# Editing a minibinder against CbiX

The starting design was a helical minibinder of 94 residues, set against the cobalamin biosynthesis protein CbiX from Pseudomonadota. However plausible they look, the structures and binding effects described here were all computed, never measured.

Target sequence: MDGLLLFAHGARDPLWARPFHAVEARVRAARPGLPMVLAYLEFMQPELETAAHQLAEQGCTRIHIVPMFLGTGGHVRRDIPPMLERLQSHYGTRIEWLLHPALGEQDRVLQAMTDASLAWLDASPAPQQEPS

Starting binder sequence: REYRSYEEFFEREFGGDPEAFIERLLRQAESIQRALGSRAAERAVRLLERIRSRGDPRLFRRLLREADRERRRRGRRPSILFFLLFLAAKLRRR

Modelled complex:
């Protein structure tokens, strides 16, 4: 059984998490039976390793770890491999832990950000007939 | 689950099947390579492919023993991730 572990950095301001909660809700609506947890590296609960244990306890045998970041930063490169080693030591081979590239590195996400940015420009409708 | 050696880990978790172990190692190494751009993971993939193509049980068992000595020196337990780090380091030497 596959599980989805989404994670973000976290912040002291709880409003910071609104877009991540929105993605979580959309995933649950699209796949209601999917074991899934949204977790944070700092400041917010659950912490990433705690969420990994929660999914393992739901009987997942393959857990997809998806960083909700624009890019892979030093925190991910430094902190995730030791966490994976601890998880592998604890669960053995019963669970396969798959770390995926940060969402911001995916072409579909980049395209969506491009489209959204340009939509603001295109929504400025003062008709302008400037020569080229 | 705790294992006293990589040989025990390999026998208990993979039924003593080198192909199953190598396949699991490759999946993890490729995941890490894609996610982090790790040169260490890339080296591990290359060495694993060579081990698989050689199909030499004596070489494979030697690697298990060597990895076990290295993880003991560092106070680590047998794991998929540590074995990959061991392989990556081994290929870097000339």
């Amino acid at each position: 059984m596959d599980g989805l572990l989404l994670f973000a950095h976290g912040a002291r301001d709880p409003l910071w998490a609104r877009p991540f909660h929105a993605v979580e809700a959309r995933v649950r609506a699209a796949r209601p039976g999917l074991p899934m947890v949204l977790a944070y590296l700092e400041f917010m609960q659950p912490e990433l390793e705690t969420a990994a244990h929660q999914l393992a306890e739901q009987g997942c045998t393959r857990i997809h770890i998806v960083p909700m970041f624009l890019g892979t930063g030093g925190h991910v490169r430094r902190d995730i491999p030791p966490m994976l080693e601890r998880l592998q030591s604890h669960y053995g081979t019963r669970i396969e832990w798959l770390l995926h590239p940060a969402l911001g590195e995916q072409d579909r996400v980049l395209q969506a950000m491009t489209d959204a940015s340009l939509a603001w420009l295109d929504a400025s409708p003062a008709p302008q007939q400037e020569p080229s | 689950r705790e294992y006293r050696s990589y040989e025990e880990f390999f026998e208990r978790e993979f039924g003593g099947d080198p192909e199953a172990f190598i396949e699991r190692l490759l999946r993890q190494a490729e995941s890490i390579q894609r996610a982090l751009g790790s040169r260490a993971a890339e080296r591990a993939v290359r060495l694993l492919e060579r081990i698989r193509s050689r199909g030499d049980p004596r070489l494979f068992r030697r690697l298990l023993r060597e990895a076990d000595r290295e993880r003991r020196r560092r106070g680590r337990r047998p794991s998929i991730l540590f074995f990959l780090l061991f392989l990556a380091a081994k290929l870097r030497r000339r």

The binder's first helix met a target loop, with F9, E13 and F14 gathered around the target's T93. Its second helix ran along a target strand, where R24 and R27 lay against the target's E96, and Q28 and S31 hydrogen-bonded to the backbone of the target's W97 and L99, respectively. Further along, binder A35 and L36 covered target L99. Binder R76, in a loop, and L81, in the fifth helix, reached the target helix bearing P81, E85 and Q88.

At each step, a script edited the best design so far, called the current lead.

## Step 1: P18F

The P18F edit left predicted affinity for the target about as it was. This position in the binder's second helix had no steady contact with the target as either proline or phenylalanine, so the aromatic ring apparently had nothing to engage. Binder L81 came away from target P81 at no evident cost. The starting design remained the current lead.

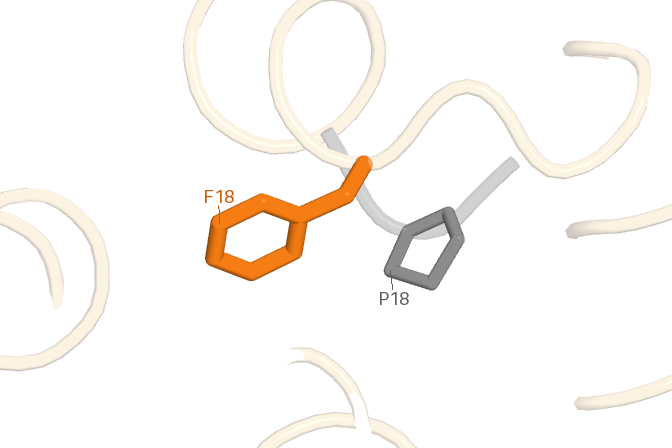
P18F, with the old side chain gray and the new one orange; target residues, blue in close-ups, are too distant to appear here. Each close-up shows one of several predicted models, with close polar atoms joined by dashes; a bond that most other predictions lack is treated as absent in the text.

## Step 2: E13V

Predicted affinity following E13V turned out lower. The glutamate had rested against target T93 and hydrogen-bonded to it, whereas the valine variant could not be placed on the target with confidence. Valine's side chain cannot hydrogen-bond, and its branching near the backbone suits helices poorly, so either property may have contributed. The edit was dropped.

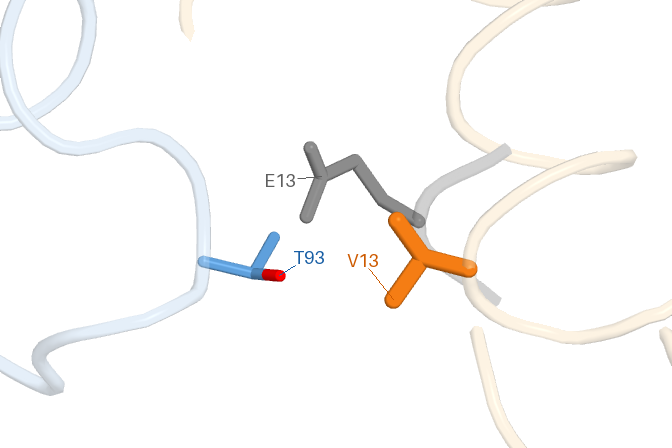
E13V beside target T93, with the variant laid onto the earlier design's pose.

## Step 3: R27A and L36F

Where R27A and L36F were made, the binder's computed affinity slipped. Binder R27 had formed a salt bridge with target E96, and binder L36 had nestled among target R77, P81 and L99. No reliable arrangement emerged for the variant. Alanine removed the charge and phenylalanine may have been too bulky, but the effects could not be separated. Neither edit was kept.

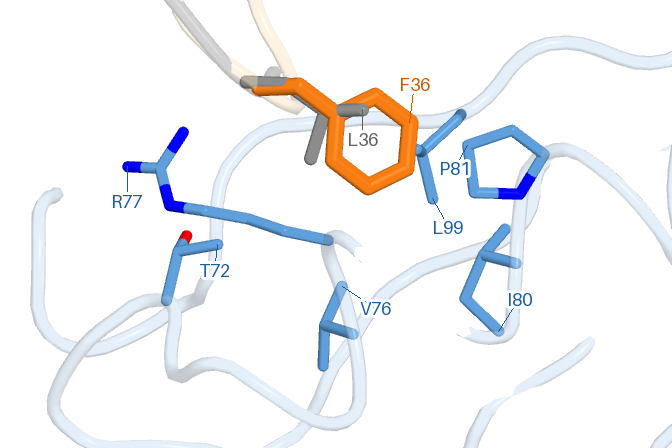
L36F laid onto the earlier design's pose, near target V76, R77, P81 and L99.

## Step 4: E13D

All told, the E13D variant was predicted to bind the target more strongly. Aspartate kept glutamate's packing and hydrogen bond with target T93 and added a bond to that residue's backbone. Elsewhere, binder Y3 settled against target G92, and binder I80 engaged target Q88 and T93.

Aspartate carries the same charge on a side chain one carbon shorter, which probably suited the spacing to this loop and left less flexibility to lose on binding. This variant became the current lead.

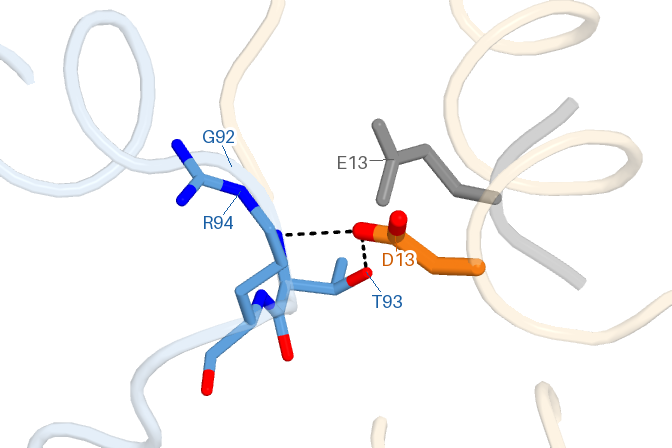
E13D beside target G92, T93 and R94.

## Step 5: V45A and I80V

The binder with V45A and I80V was a stronger predicted hit than the current lead. Position 45, in the third helix, made no steady target contact before or after. At position 80, valine preserved the hydrogen bond from the binder's backbone to target Q88 but gave up isoleucine's packing against target T93. Binder R27 also lost its packing against target E96. These contacts did not explain the gain, and neither edit was tested alone. Both were carried forward.

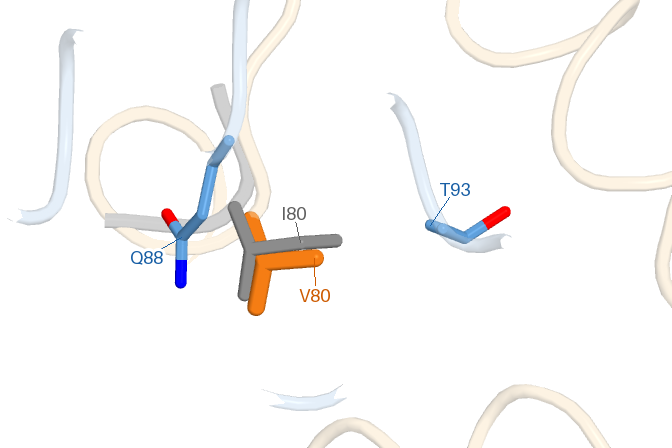
I80V beside target Q88 and T93.

## Step 6: F9W, I32Y and L85I

Together, F9W, I32Y and L85I improved predicted affinity for the target. Tryptophan covered target G92 and T93 as phenylalanine had, and binder position 85 remained without a steady contact.

The contacts changed most at binder position 32. Isoleucine had only grazed target L84, whereas tyrosine lay against target L84 and L99 and hydrogen-bonded to target Q88 and the backbone of W97. A ring tipped with a hydroxyl plausibly suited this mixture of greasy and polar groups. Binder Q28 meanwhile traded its bond to target Q88 for packing against target E96. The credit belonged to the set, and all three edits entered the current lead.

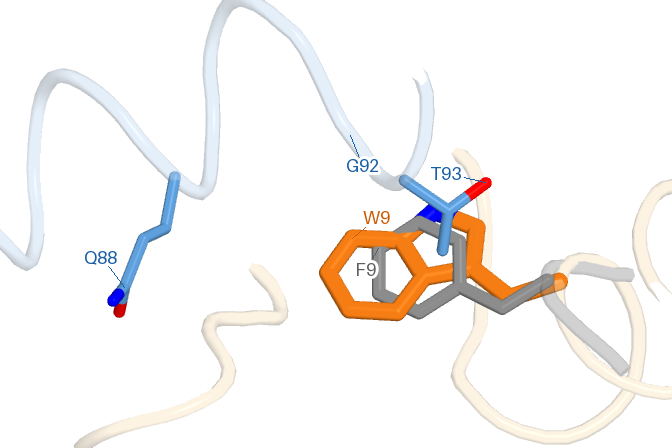
F9W beside target Q88, G92 and T93.

## Step 7: F21Y and F82I

Modelled affinity following F21Y and F82I turned out far lower. Binder position 21 only brushed target T93 with either ring, while isoleucine at 82 made fuller contact with target E85 than phenylalanine had. The losses lay elsewhere: binder D13 and Q28 stopped packing against target T93 and E96, and binder Y32 lost its bond to the target's W97 backbone. The pair may have shifted how the helices sat, and it was discarded.

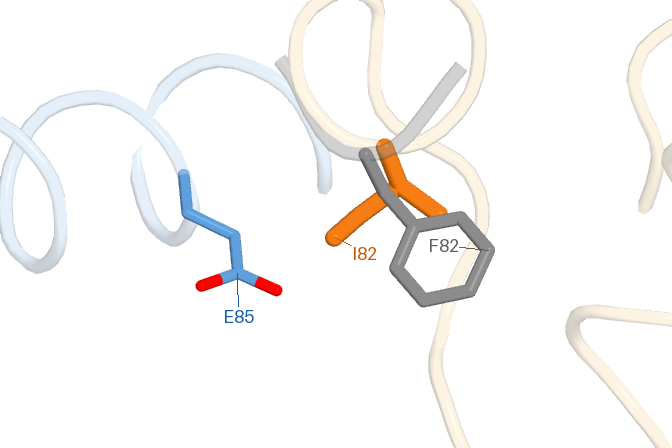
F82I beside target E85.

## Step 8: Q28V

Where Q28V was made, predicted affinity fell sharply. Glutamine had lain against target E96 and hydrogen-bonded to the backbone of target W97. Valine merely skimmed these residues and their neighbours, and binder Y32 lost its own bond to that backbone. An exposed strand backbone offers polar groups that an amide can pair with and a short hydrocarbon cannot, which likely explained the cost. The current lead kept Q28.

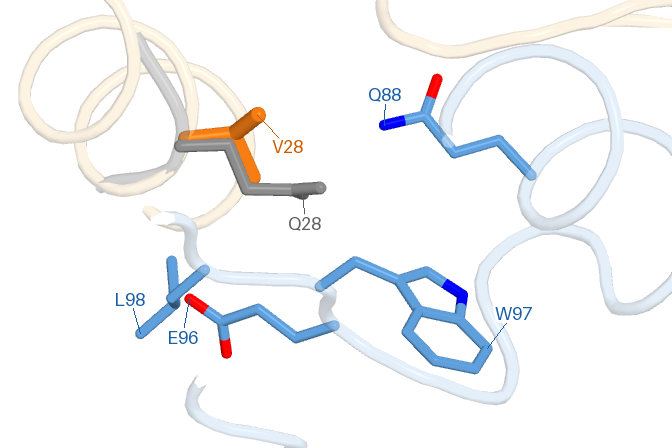
Q28V beside target Q88, E96, W97 and L98.

## Step 9: D13L, F14N and L81N

All told, the variant with D13L, F14N and L81N was expected to bind far more weakly. Binder positions 13 and 14 both let go of target T93. Binder L81 had rested on target P81 and bonded through its backbone to target Q88, but asparagine made only glancing contacts. New hydrogen bonds from binder R24 and S79 apparently could not offset a looser hold on both the target's loop and its helix. None of the edits was retained.

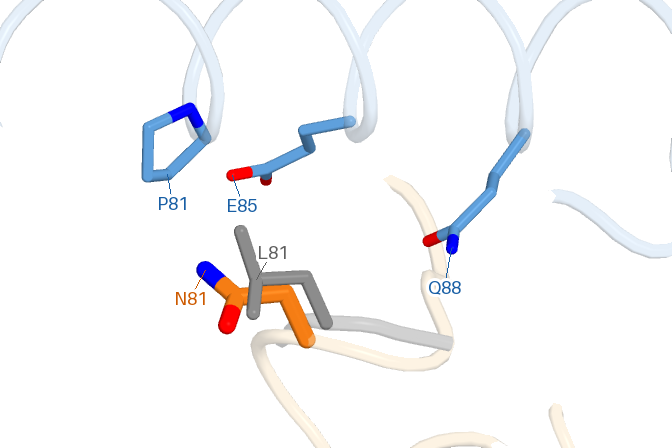
L81N beside target P81, E85 and Q88.

## Step 10: W9F and S79M

The binder with W9F and S79M was a far weaker predicted hit than the current lead. Binder W9 had covered target G92 and T93, and the loop residue S79 had sat against target E85. The variant's placement was too uncertain to read contacts from. Earlier designs had docked with F9, which cast some suspicion on the longer methionine without isolating it. Both edits were dropped.

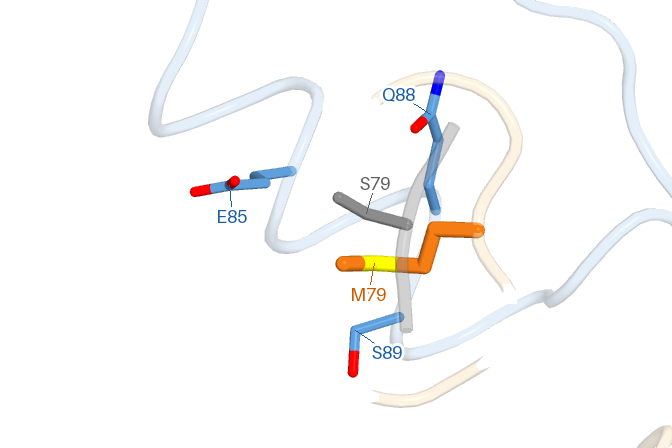
S79M beside target E85, Q88 and S89.

## Step 11: G15S

The G15S edit greatly weakened predicted affinity. Neither residue at this binder loop position touched the target steadily, so direct contacts offered no explanation. Glycine can adopt backbone angles that strain other residues, and serine may have reshaped the turn between the first two helices. Consistent with that, binder Q28 and S31 lost packing along the target strand, and binder R12 came near the similarly charged target R94. Glycine stayed.

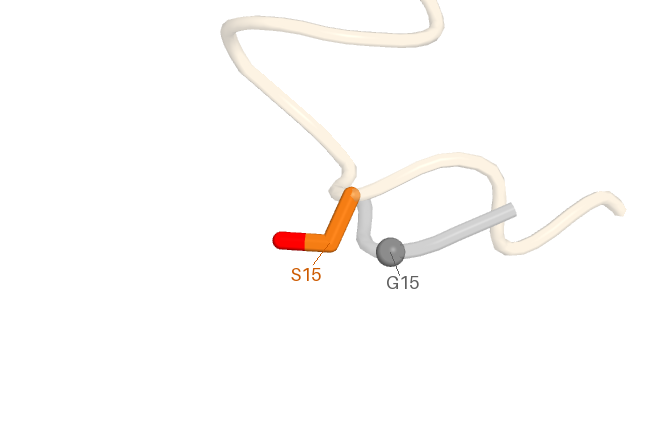
G15S, with no target residue close enough to be drawn.

## Step 12: W9F, R24L and V80I

Computed affinity following W9F, R24L and V80I turned out lower. Phenylalanine still covered the target loop, and isoleucine kept valine's contacts with target Q88. Leucine at 24 lay against target T93 and E96 but could supply neither arginine's hydrogen bond to the T93 backbone nor its salt bridge with E96. That was a plausible cause, though not an isolated one. Binder Y3 gained contacts with target S89 and Y91, but the current lead stood.

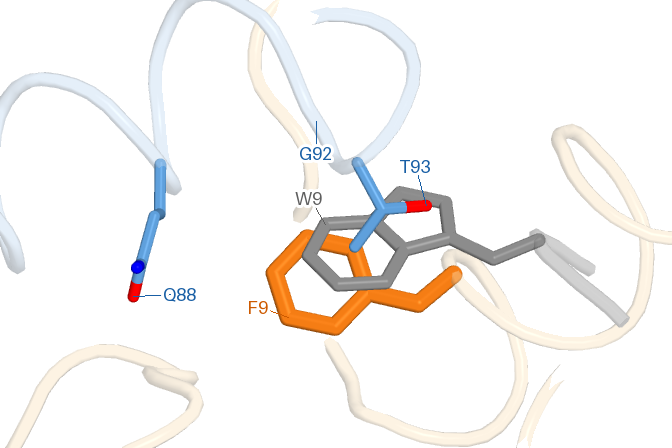
W9F beside target Q88, G92 and T93.

## Step 13: W9S and D13T

Where W9S and D13T were made, modelled affinity dropped steeply. Serine hydrogen-bonded to target T93 but no longer covered target G92, while threonine kept a bond to T93 without aspartate's packing. Binder P78 also lost its backbone bond to target S89. New hydrogen bonds need not pay for a lost aromatic surface, since polar groups must give up water to form them, and that may have applied here. The pair was set aside.

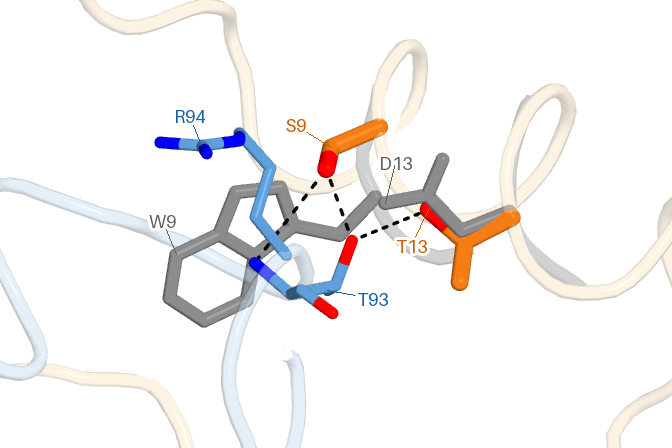
W9S and D13T beside target T93 and R94, with the old binder laid onto the new pose.

## Step 14: W9F and Y32I

All told, the variant with W9F and Y32I was predicted to bind more weakly. Phenylalanine kept the contacts with target G92 and T93. Isoleucine lost tyrosine's hydrogen bonds and scarcely reached target L84, although binder Q28 regained its bond to target Q88.

This undid step 6 except for L85I, suggesting that the earlier gain depended on W9, Y32 or both. The contacts pointed toward the tyrosine without proving the case, and the current lead kept both.

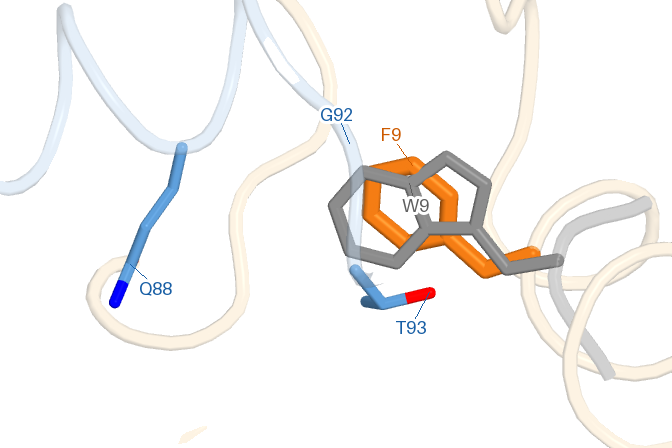
W9F near target Q88, G92 and T93.

## Step 15: D13E, S79G and V80I

The binder with D13E, S79G and V80I was a much weaker hit than the current lead in the prediction. The longer glutamate hardly touched target T93, glycine lost serine's contact with target E85, and position 80 lost its backbone bond to target Q88. E13 and I80 had both made their bonds in earlier designs, so the combination, perhaps through a more flexible loop, seemed responsible. No edit was kept.

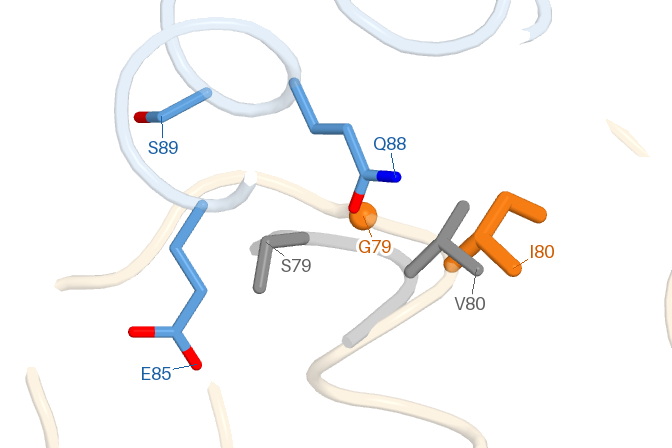
S79G and V80I beside target E85, Q88 and S89.

## Step 16: R24Y and A35Y

Together, R24Y and A35Y severely weakened predicted affinity, and the variant found no dependable binding position. Tyrosine at 24 removed the charge that had paired with target E96. Binder A35 had fitted closely against target L99, H100 and P101, where a large ring may have lacked room. Either change could have been responsible, and both were discarded.

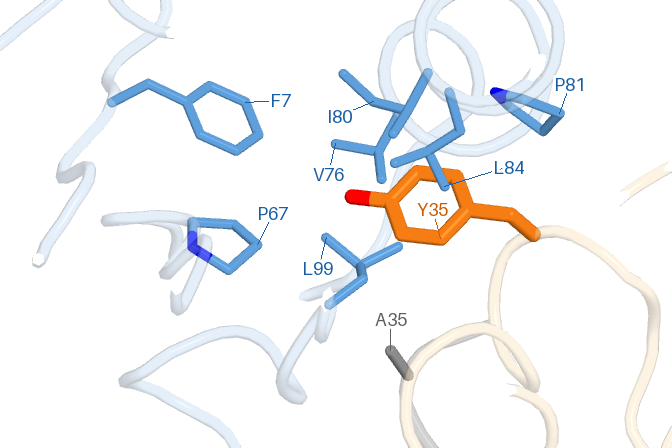
A35Y laid onto the earlier design's pose, near target V76, I80, P81, L84 and L99.

## Step 17: R27M

Predicted affinity following R27M turned out far lower. Arginine had lain against target E96 and formed a salt bridge with it, despite sitting near the positive target R62. Methionine offered a long side chain without charge, and the modelled complex became unreliable. As the alanine variant in step 3 had also lost a clear placement, the salt bridge probably outweighed the nearby repulsion. The current lead kept R27.

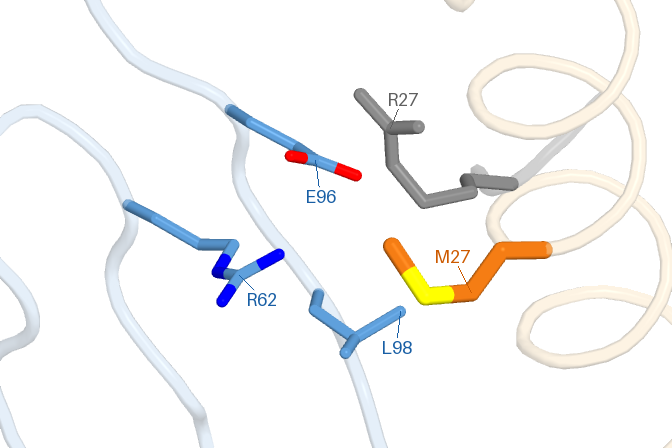
R27M beside target R62, E96 and L98.

## Step 18: A35S, R76N and R77Y

Where A35S, R76N and R77Y were made, the binder's expected affinity fell a long way. No trustworthy docking remained to inspect. Serine put a hydroxyl into alanine's snug site by target L99, and asparagine removed the charge that had paired with target E85. Binder R77 had only brushed target S89. The cost could not be assigned to any one edit, and all were dropped.

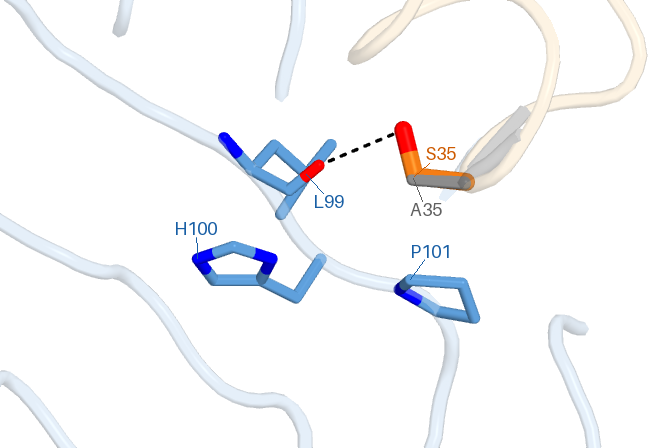
A35S beside target L99, H100 and P101.

## Step 19: F14L, R24K and L81F

All told, the variant with F14L, R24K and L81F was computed to bind far more weakly. Leucine at 14 still rested on target T93. Lysine kept the positive charge but lost arginine's bonds to target T93 and E96, perhaps because it lacked arginine's reach and broad, forked tip. Phenylalanine at 81 lost leucine's hold on target P81 and Q88. Mild as each edit looked, the set was not carried forward.

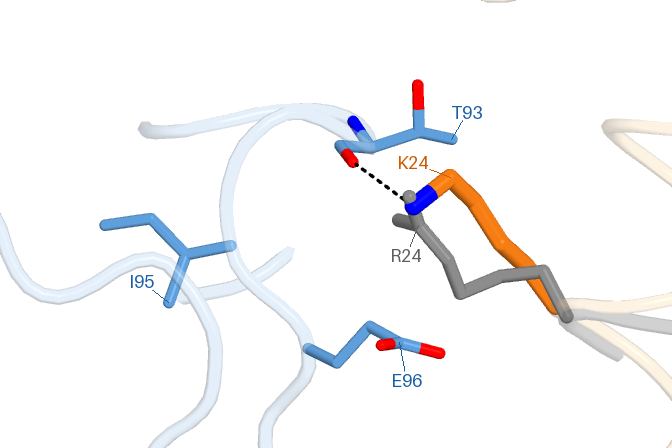
R24K beside target T93, I95 and E96.

## The resulting design

The best design overall came from step 6 and carried F9W, E13D, I32Y, V45A, I80V and L85I. It was predicted to bind far better than the start, with a confidently modelled interface.

Final binder sequence: REYRSYEEWFERDFGGDPEAFIERLLRQAESYQRALGSRAAERAARLLERIRSRGDPRLFRRLLREADRERRRRGRRPSVLFFLIFLAAKLRRR

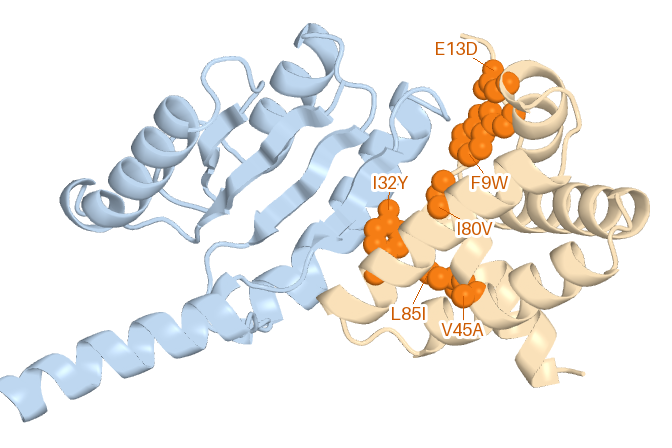
The whole final complex, with the target pale blue, the binder pale orange and side chains that differ from the start as orange spheres.

## What this target wanted from a binder

Along the target strand, the predictions favored arginines at binder positions 24 and 27 facing target E96, with binder Q28 and Y32 bonding to the exposed backbone. Binder S31 did likewise but was never varied. Around target L99, they favored a small A35 and an aliphatic L36 beside the tyrosine ring.

At the target's T93 loop, the preferred binder combined a short acidic D13 with aromatic W9 and F14, followed by glycine at 15. Against the target helix, it used R76 for charge pairing, a small S79, and aliphatic V80 and L81, whose backbones reached target Q88.

Single edits supported binder D13, G15, R27 and Q28, while the other preferences rested on grouped edits and modelled contacts. The predictions argued against removing the charges facing target E96, replacing hydrogen-bonding side chains with hydrocarbons, adding bulk at binder positions 35 and 36, and assuming that a residue without target contacts was free to change.